# Designing an antibody against a hemerythrin domain protein

The target is a hemerythrin domain-containing protein from the Terrabacteria group, possibly one domain of a longer chain. Its binding site is largely helical, mixing many acidic side chains with arginines and hydrophobic patches.

Target sequence: MCEYCGCRRIPEIERLGREHESIVEIADEAYAQRDDRAARNALLDRLREALVPHAEREERGVFAEARRVGMGGWYVADLEDDHRRFKEVLDDPASLDVPAMVRLLEDLDRHIAIEEYEVFPAAVARFDEDQWNAIDARG

Starting antibody Fv: VH: EVQLVQSGAEVKKPGESLRISCKGSGYKSKKDYTTWVRQMPGKGLEWMGRIGLRYPYTNYSPSFQGHVTISADKSISTAYLQWSSLKASDTAMYYCARSDSILLSIHTYWGQGTLVTVSS VL: DIQMTQSPSSLSASVGDRVTITCRASQSIGMYLNWYQQKPGKAPKLLIYAVALRQSGVPSRFSGSGSGTDFTLTISSLQPEDFATYYCQQDHSSYGITFGQGTKVEIK

Folding the sequences together gives this model.
Amino acid sequence: MCEYCGCRRIPEIERLGREHESIVEIADEAYAQRDDRAARNALLDRLREALVPHAEREERGVFAEARRVGMGGWYVADLEDDHRRFKEVLDDPASLDVPAMVRLLEDLDRHIAIEEYEVFPAAVARFDEDQWNAIDARG
Amino acid sequence: EVQLVQSGAEVKKPGESLRISCKGSGYKSKKDYTTWVRQMPGKGLEWMGRIGLRYPYTNYSPSFQGHVTISADKSISTAYLQWSSLKASDTAMYYCARSDSILLSIHTYWGQGTLVTVSS
Amino acid sequence: DIQMTQSPSSLSASVGDRVTITCRASQSIGMYLNWYQQKPGKAPKLLIYAVALRQSGVPSRFSGSGSGTDFTLTISSLQPEDFATYYCQQDHSSYGITFGQGTKVEIK
């Protein structure tokens, strides 16, 4: 979650932040159910279902605009690589033992932190109203 | 503010058990974790394992799996590194590291180190 | 099972020099590359995380760059207090945690 008060005034950032909160809630429940393999795997499927549309929104919105204006070249591509990796791993939750699942969830936490504390504040500082309107139009 | 204090230096004989500790203050984030790192005399840094606060499972380096135990007591903000039977090759400096409790795991603070000497 | 190889193993430079240290991973590690500084007799200190992001309190003369398998730590103008050993470290979940072997920087 972004700790800078001004970030959440931008509607797209507020929406992405709420989606992050949803994703983290599912991840936490998957850990809580780690010893019930069927329940855990169903929650990891739900995690993937939340993550995929969220990642697509970031990639077509903030990340695409950051690329266009040269803002985030040094970690936007890496964040997109993370999205591909998370989707791939979550395609087969049955293959994860508990330690491997925990490592994935820790990586997801770090990924979200980089977005909320580095990428989103930079976008808020850099993008003008026309850019935010263009992001909204891409939906 | 995260501050880490490790237990004092130890001189042991092969075959003895040992537990060293890493006590932190400011441990408030659900995303904090403690990492243990070995540095043999004149050598580089080696990751041994880590234990998380949010997801309290210990992930071990394959090189240390089965050789050491990493644990934590959240009620006193303390992590532990333990051997059931020390070897002379365990002579090294041992560091703990923790994330900043206010910021996510992207900030790391280190303890001062614990020198462990194992000799007959 | 990933190897992190630093280059050079050691170097000598003068105050004010631009210093570059490279780190190569045996497989792609994405953004999960960190740099640490360790002075003699002291614990390591985090300088750079996520390839290029400076830890709070780290001077702006330190910068990181790279992607995939090839990463660089740059000190734009070496200062006397920068005498230390520098380590790269990956923490990609698929590969555990691995440190490079270290690069010792000596001031001429």
């Amino acid at each position: 979650m972004c700790e800078y008060c001004g970030c959440r005034r931008i509607p797209e950032i507020e929406r992405l932040g709420r989606e992050h909160e949803s994703i983290v809630e599912i991840a936490d429940e998957a850990y809580a159910q780690r010893d019930d393999r069927a329940a855990r795997n169903a929650l990891l499927d739900r995690l993937r279902e939340a993550l995929v549309p969220h990642a697509e929104r970031e990639e077509r919105g903030v990340f695409a605009e950051a690329r266009r204006v040269g803002m985030g070249g040094w970690y936007v591509a890496d964040l997109e690589d993370d999205h591909r990796r998370f989707k791939e791993v979550l395609d087969d939750p049955a293959s994860l033992d508990v330690p491997a699942m925990v490592r994935l969830l820790e990586d997801l936490d770090r990924h979200i932190a980089i977005e909320e504390y580095e990428v989103f504040p930079a976008a808020v500082a850099r993008f003008d109203e026309d850019q935010w309107n263009a992001i909204d139009a891409r939906g | 503010e995260v501050q880490l204090v490790q237990s004092g230096a130890e001189v042991k004989k092969p075959g003895e058990s040992l537990r060293i500790s890493c006590k932190g203050s400011g441990y408030k984030s659900k995303k904090d974790y403690t990492t243990w790192v070995r540095q043999m005399p004149g050598k580089g840094l080696e990751w041994m394992g880590r234990i998380g606060l949010r997801y309290p499972y210990t992930n071990y380096s394959p090189s240390f799996q089965g050789h050491v135990t990493i644990s934590a007591d959240k009620s006193i903000s303390t992590a532990y590194l333990q051997w059931s039977s020390l070897k002379a090759s365990d002579t090294a400096m041992y560091y703990c590291a923790r994330s900043d409790s206010i910021l996510l795991s992207i900030h790391t603070y280190w303890g001062q180190g614990t020198l462990v000497t194992v000799s007959s | 099972d990933i190897q992190m190889t630093q280059s050079p193993s050691s170097l000598s430079a003068s105050v004010g020099d631009r210093v570059t240290i490279t780190c190569r991973a045996s497989q792609s590690i994405g953004m999960y590359l960190n740099w640490y500084q360790q002075k003699p007799g002291k614990a390591p200190k985090l300088l750079i995380y996520a390839v290029a992001l400076r830890q709070s309190g780290v001077p702006s003369r330190f910068s990181g760059s790279g992607s995939g398998t090839d990463f660089t730590l740059t000190i734009s103008s070496l200062q006397p207090e920068d005498f230390a050993t520098y380590y790269c470290q990956q923490d990609h979940s698929s590969y555990g945690i691995t440190f490079g072997q270290g690069t010792k920087v000596e001031i001429k």

All structures and binding effects here are computed, not measured in a laboratory. Numbering runs sequentially along each chain. Antibody residues are marked VH or VL, and unmarked residues belong to the target. Each variant is compared with the baseline, the best design so far.

## The acidic patches

What does VL A50D do to an alanine that grazes Ile114? It is predicted to diminish binding. The aspartate forms a salt bridge with Arg110, but the pose shifts. Arg110 already pairs with VL Asp91, so a second partner may not repay the disturbance.

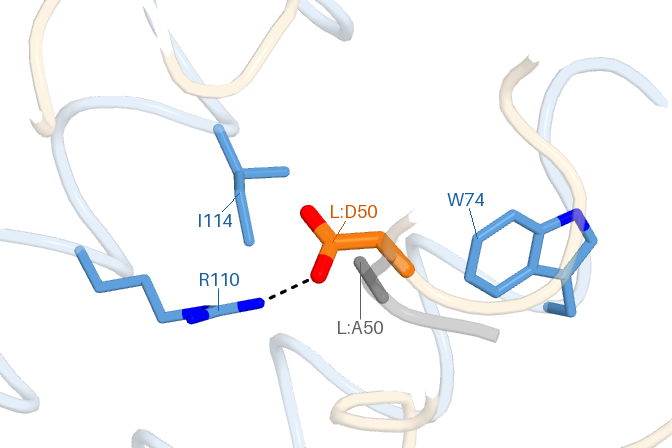
VL A50D near Trp74, Arg110 and Ile114, with the old side chain gray, the new one orange and target residues blue. Dashes in these pictures mark polar contacts in a single prediction; the text follows the consensus of the predictions, so the two can differ.

How does VL G30R fare, replacing a glycine that brushes Asp78? This variant is a poorer predicted binder. The arginine pairs with Asp78, Asp81 and Asp82 but sits near Arg85, and packing on Trp74, Asp82 and Val98 is lost elsewhere. Repulsion and lost packing may outweigh the salt bridges.

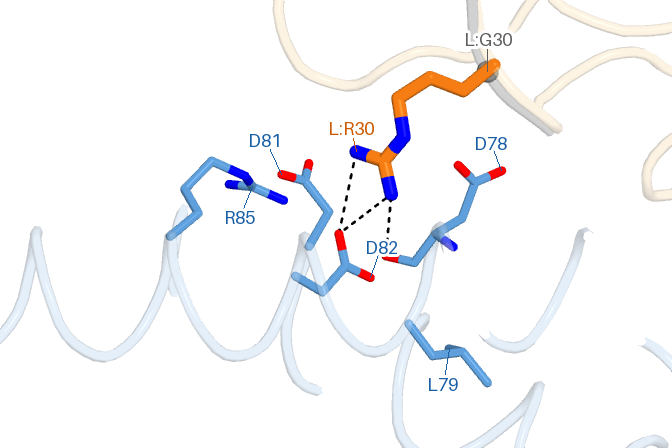
VL G30R near Asp78, Asp81, Asp82 and Arg85, with the old binder overlaid on the new pose.

What about VH R54N, VL G30K and VL L53I together? VH Arg54 bridges Asp28 and Asp109, VL Gly30 lies by Asp78, and VL Leu53 rests on Tyr75 and Glu118. The combination is predicted to be damaging. The lysine pairs with Asp81, but the asparagine loses both salt bridges, the isoleucine keeps only Glu118, and the pose moves. No single edit can be blamed.

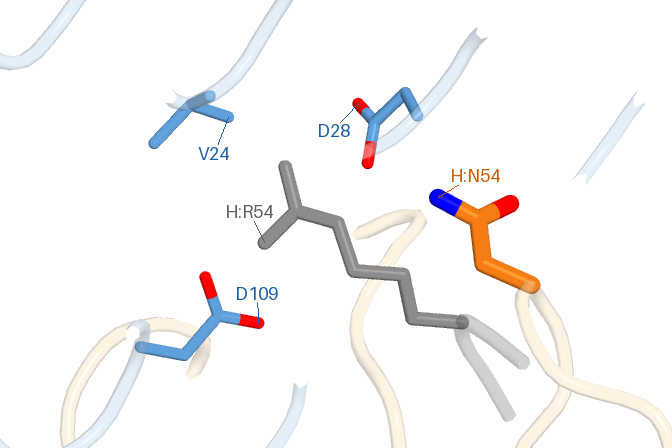
VH R54N near Val24, Asp28 and Asp109.

Does VH K31R matter, given that the lysine only skims Asp109? It is predicted to boost binding and joins the baseline. The arginine makes a salt bridge with Asp109 and packs against it and Ala113, probably helped by its longer reach and broad, flat tip.

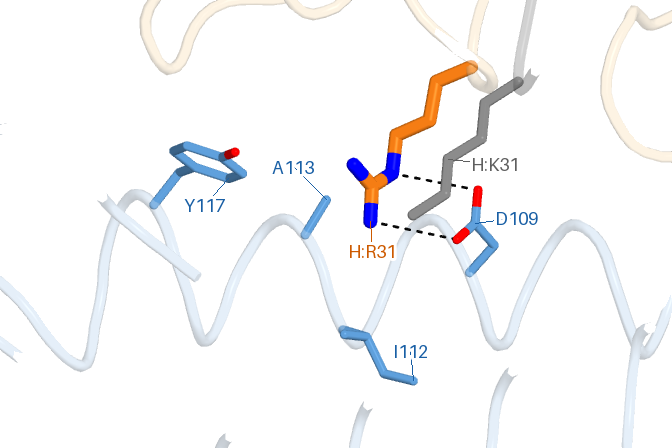
VH K31R near Asp109, Ile112, Ala113 and Tyr117.

## The CDR-H2 tyrosines and the light chain

What follows from VH Y57P with VL Y49E? VH Tyr57 covers Tyr31, Val98, Pro99 and Val102, while VL Tyr49 lightly touches Glu118. Predicted binding diminishes sharply, and no reliable pose emerges. Losing an aromatic cover and placing an acid near Glu118 are both plausible causes.

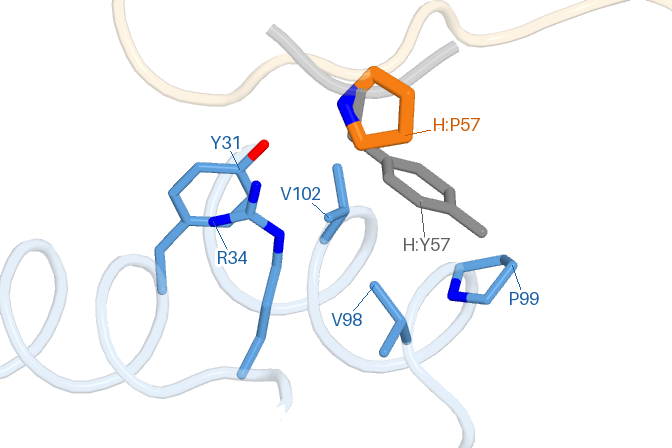
VH Y57P near Tyr31, Val98, Pro99 and Val102.

How do VH Y55R and VH L103N compare with the baseline? The tyrosine hydrogen-bonds to Asp28 and packs on Tyr31 and Leu105, and the leucine contacts Tyr4. The pair gives a poorer predicted binder. The new arginine bridges Asp28 and Asp109, but VH Arg31 loses its own Asp109 bridge, and the asparagine finds no stable partner. The arginines may be competing for one acid.

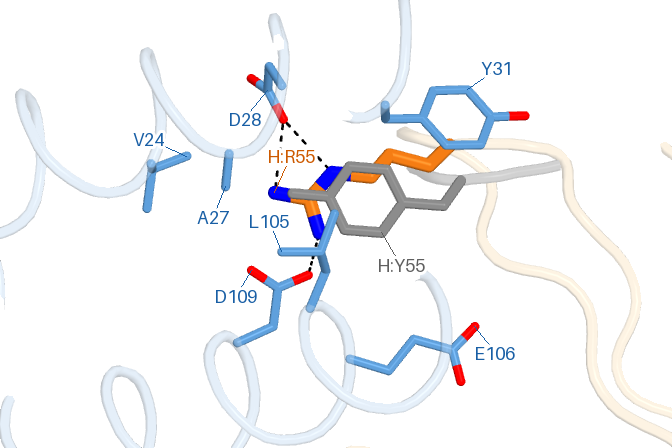
VH Y55R near Asp28, Tyr31, Leu105 and Asp109.

What happens with VL L53K and VL Y95D? The leucine now only brushes Tyr75 and Glu118, and the tyrosine has no lasting contact. Together they are predicted to be advantageous, and both are kept. The lysine hydrogen-bonds to Tyr75 and pairs with Glu118, while the aspartate packs on Arg103. Each complements a nearby charge, though their contributions cannot be separated.

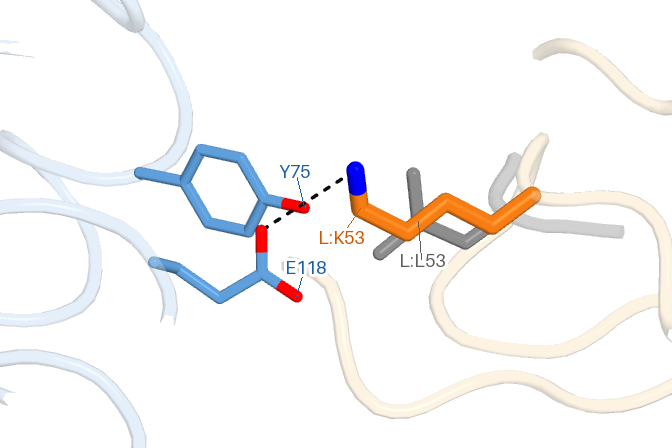
VL L53K near Tyr75 and Glu118.

Does VL H92F change anything, where the histidine bonds to Arg110 through a backbone hydrogen bond? It is predicted to be tolerated, without gain, so the baseline stands. That bond survives and the ring packs on Arg85, perhaps offset by VH Tyr33 losing contact with Glu106.

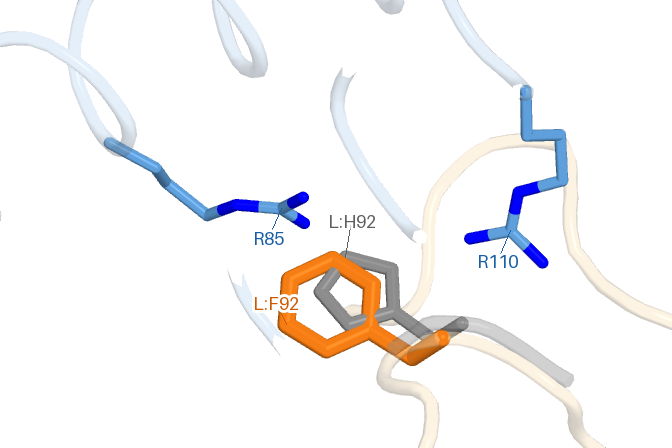
VL H92F near Arg85 and Arg110.

## Around Asp109 and Tyr117

What comes of VH G52Y, VH S101P and VH I102K? The glycine and serine make no consistent contact, and the isoleucine grazes Glu118. This variant is a better predicted binder and becomes the baseline. The tyrosine packs on Glu106 and hydrogen-bonds to Asp109, the proline lies near Ala113 and Tyr117, and the lysine rests on Tyr117. VH Arg31 also gains a salt bridge with Glu116. Filling unused space probably helps, but the three edits share the credit.

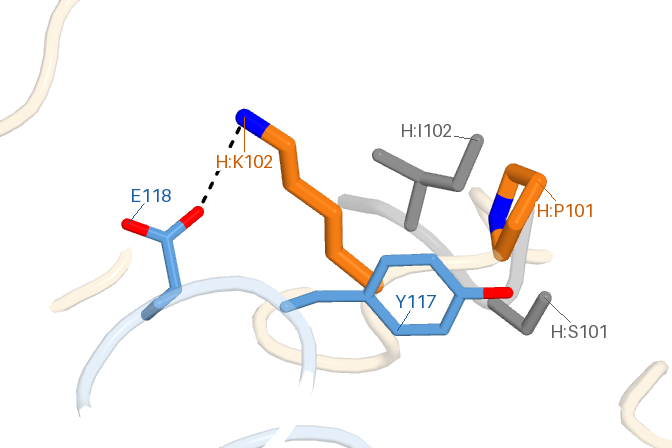
VH I102K and VH S101P near Tyr117 and Glu118.

What if VH P101E replaces that proline, with its faint contacts to Ala113 and Tyr117? Predicted binding is essentially unchanged, and the proline stays. The glutamate hydrogen-bonds to Tyr117, but an exposed bond may gain little over bonding to water.

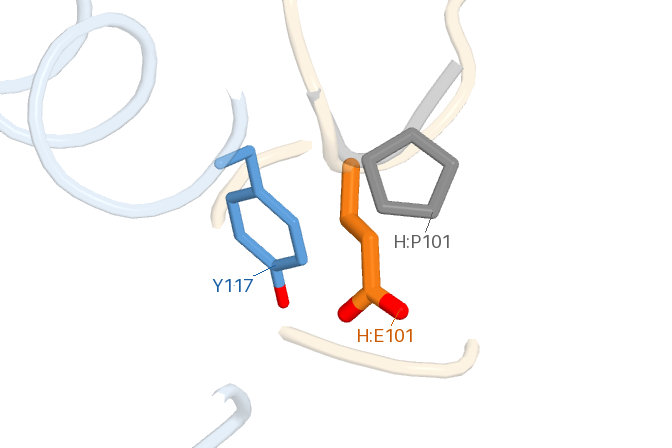
VH P101E beside Tyr117.

## The valine patch and CDR-L3

How does VH Y57N affect a position covering Val98, Pro99 and Val102? The edit is predicted to diminish binding. Asparagine reaches only Val102, and VH Asn59 loses its packing on Arg103. This hydrophobic patch seems to need a broad side chain.

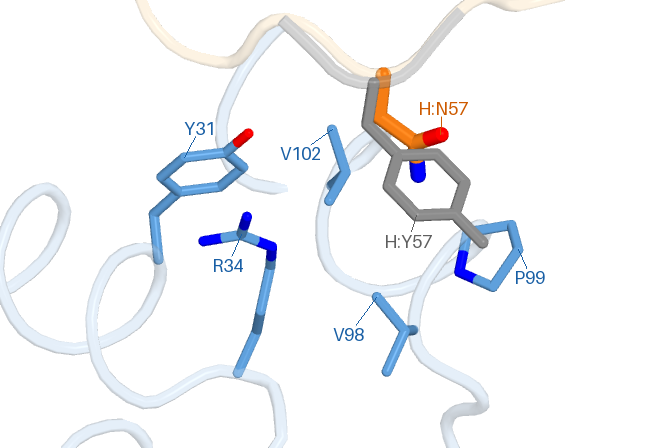
VH Y57N near Val98, Pro99 and Val102.

What does VL H92F do on the present baseline, where the histidine has no persistent contact? Again it is predicted to be tolerated and is not adopted. The phenylalanine has no steady partner either, suggesting that this side chain matters little.

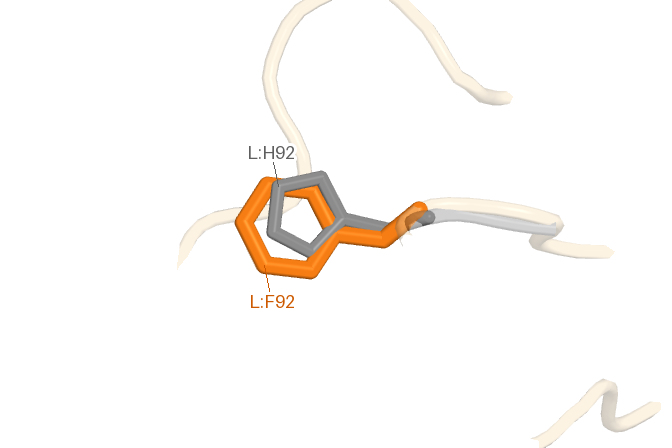
VL H92F, with no target residue close enough to draw.

And if VH Y57N and VL H92F are combined with VL S93T? The tyrosine covers the valine patch, the histidine is unengaged, and the serine skims Arg85 and Asp107. The result is a poorer predicted binder. The phenylalanine meets Arg85 and the threonine behaves like the serine, while the asparagine again holds only Val102. VH Y57N, unfavorable alone, is the likely cause.

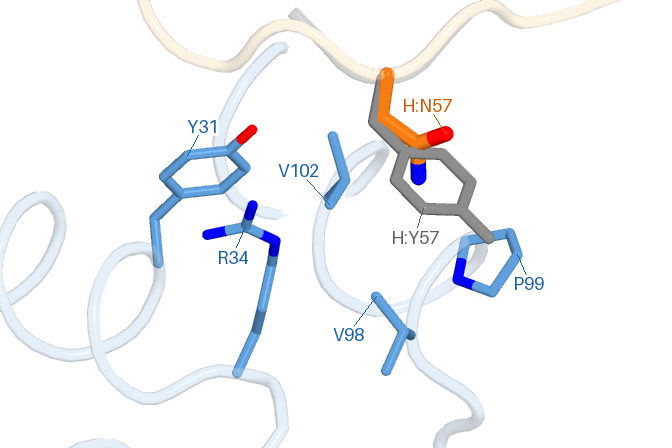
VH Y57N near Tyr31, Val98, Pro99 and Val102.

## Charged contacts across the site

What is the effect of VH K102E, VH S105G and VL G30I? The lysine packs on Tyr117, while the serine grazes Arg110 and the glycine Asp78. The set is predicted to be severely damaging. The glutamate still touches Tyr117 and the isoleucine meets Trp74, Tyr75 and Asp78, but the new glycine has no steady contact and VH Arg31 loses Glu116. An added acid near Glu116 and Glu118 may contribute, as may a looser CDR-H3.

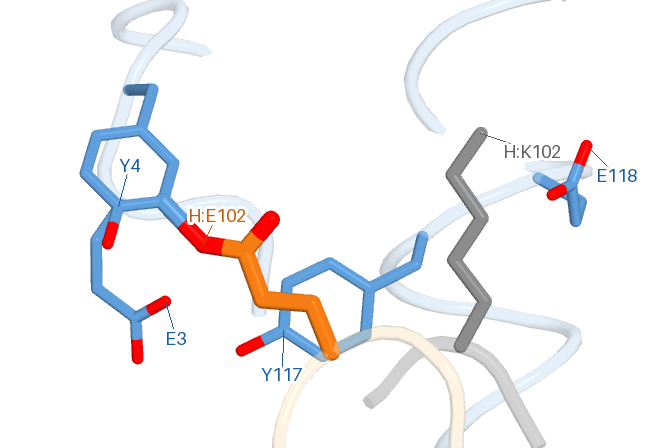
VH K102E near Glu3, Tyr4, Tyr117 and Glu118.

How do VH R54S, VL Y32K and VL V51E fare? The arginine bridges Asp28 and Asp109, the tyrosine hydrogen-bonds to Asp82 and packs on Arg110 and Ile114, and the valine has no stable contact. They make a far poorer predicted binder. The serine loses both bridges, and the glutamate only brushes Trp74. The lysine pairs with Asp82 but gives up the packing and sits near Arg85. Weakening two anchors at once probably explains the drop.

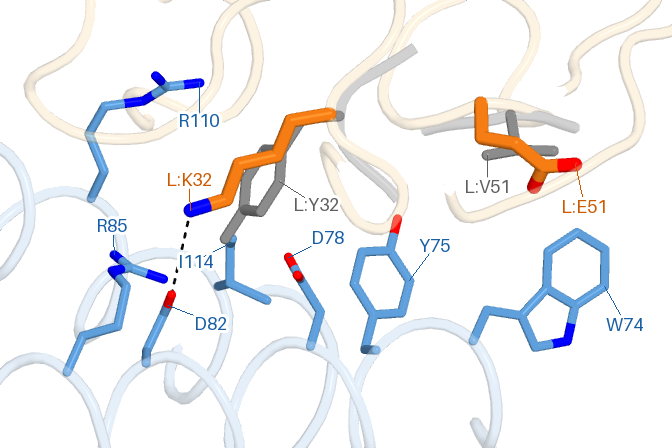
VL Y32K and VL V51E near Trp74, Asp82, Arg85, Arg110 and Ile114.

What about VH Y33E, VH R54H and VH L104V? The tyrosine rests on Glu106, the arginine bridges Asp28 and Asp109, and the leucine packs on Ile114 and Glu118, with a backbone bond to Arg110. Binding is predicted to diminish greatly. The glutamate disengages, perhaps repelled by Glu106, the histidine makes only a hydrogen bond to Asp28, and the valine packs on Arg110 and Ala113 instead. Any of these changes could contribute.

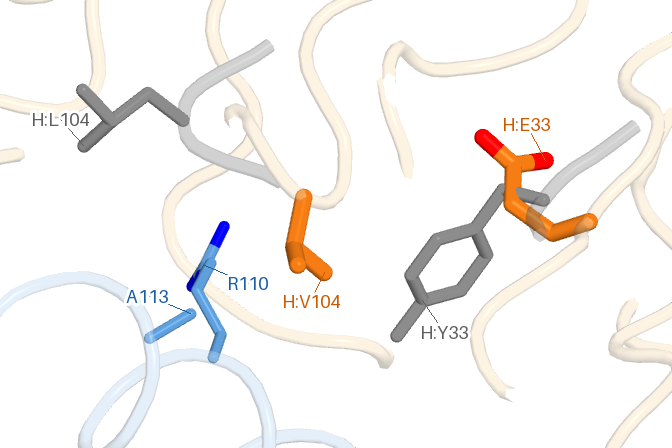
VH L104V and VH Y33E near Arg110 and Ala113, with the old binder overlaid on the new pose.

## What the target asks of a binder

The best design carries VH K31R, G52Y, S101P and I102K with VL L53K and Y95D. It is a far better predicted binder than the start, with a confidently modelled interface.

Final design: VH: EVQLVQSGAEVKKPGESLRISCKGSGYKSKRDYTTWVRQMPGKGLEWMGRIYLRYPYTNYSPSFQGHVTISADKSISTAYLQWSSLKASDTAMYYCARSDPKLLSIHTYWGQGTLVTVSS VL: DIQMTQSPSSLSASVGDRVTITCRASQSIGMYLNWYQQKPGKAPKLLIYAVAKRQSGVPSRFSGSGSGTDFTLTISSLQPEDFATYYCQQDHSSDGITFGQGTKVEIK

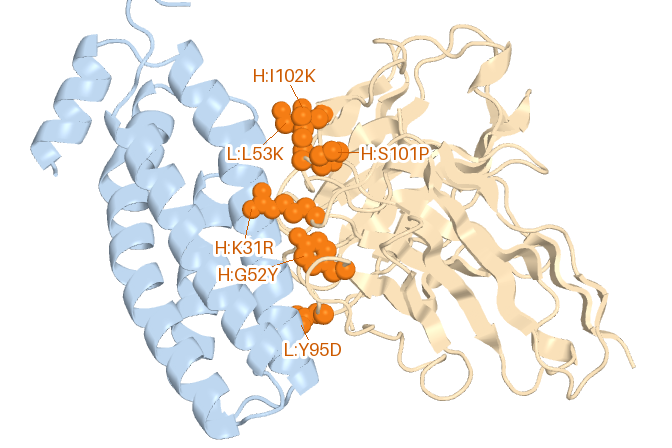
The final complex, with the target pale blue, the binder pale orange and changed side chains as orange spheres.

The predictions favor positive charges that reach specific acids: VH Arg31 for Asp109 and Glu116, VH Arg54 for Asp28 and Asp109, VH Arg50 for Glu106, and VL Lys53 for Glu118. VL Asp91 supplies the partner for Arg110.

They also favor broad packing side chains. VH Tyr57 covers the valine patch, VH Tyr55 covers Tyr31 and Leu105, and VH Tyr33 and VH Tyr52 meet Glu106. VL Tyr32 and VH Leu104 rest on Ile114, and VH Lys102 on Tyr117. Of these packing residues, only VH Tyr57 is tested alone. VH 101 and VL 92 accept the alternatives tried.

The predictions disfavor shrinking VH Tyr57 or adding an acid at VL 50. Every variant that replaces VH Arg54 or enlarges VL Gly30 also fares worse, though mostly alongside other edits. A new salt bridge appears most useful when it leaves the pose and existing packing intact.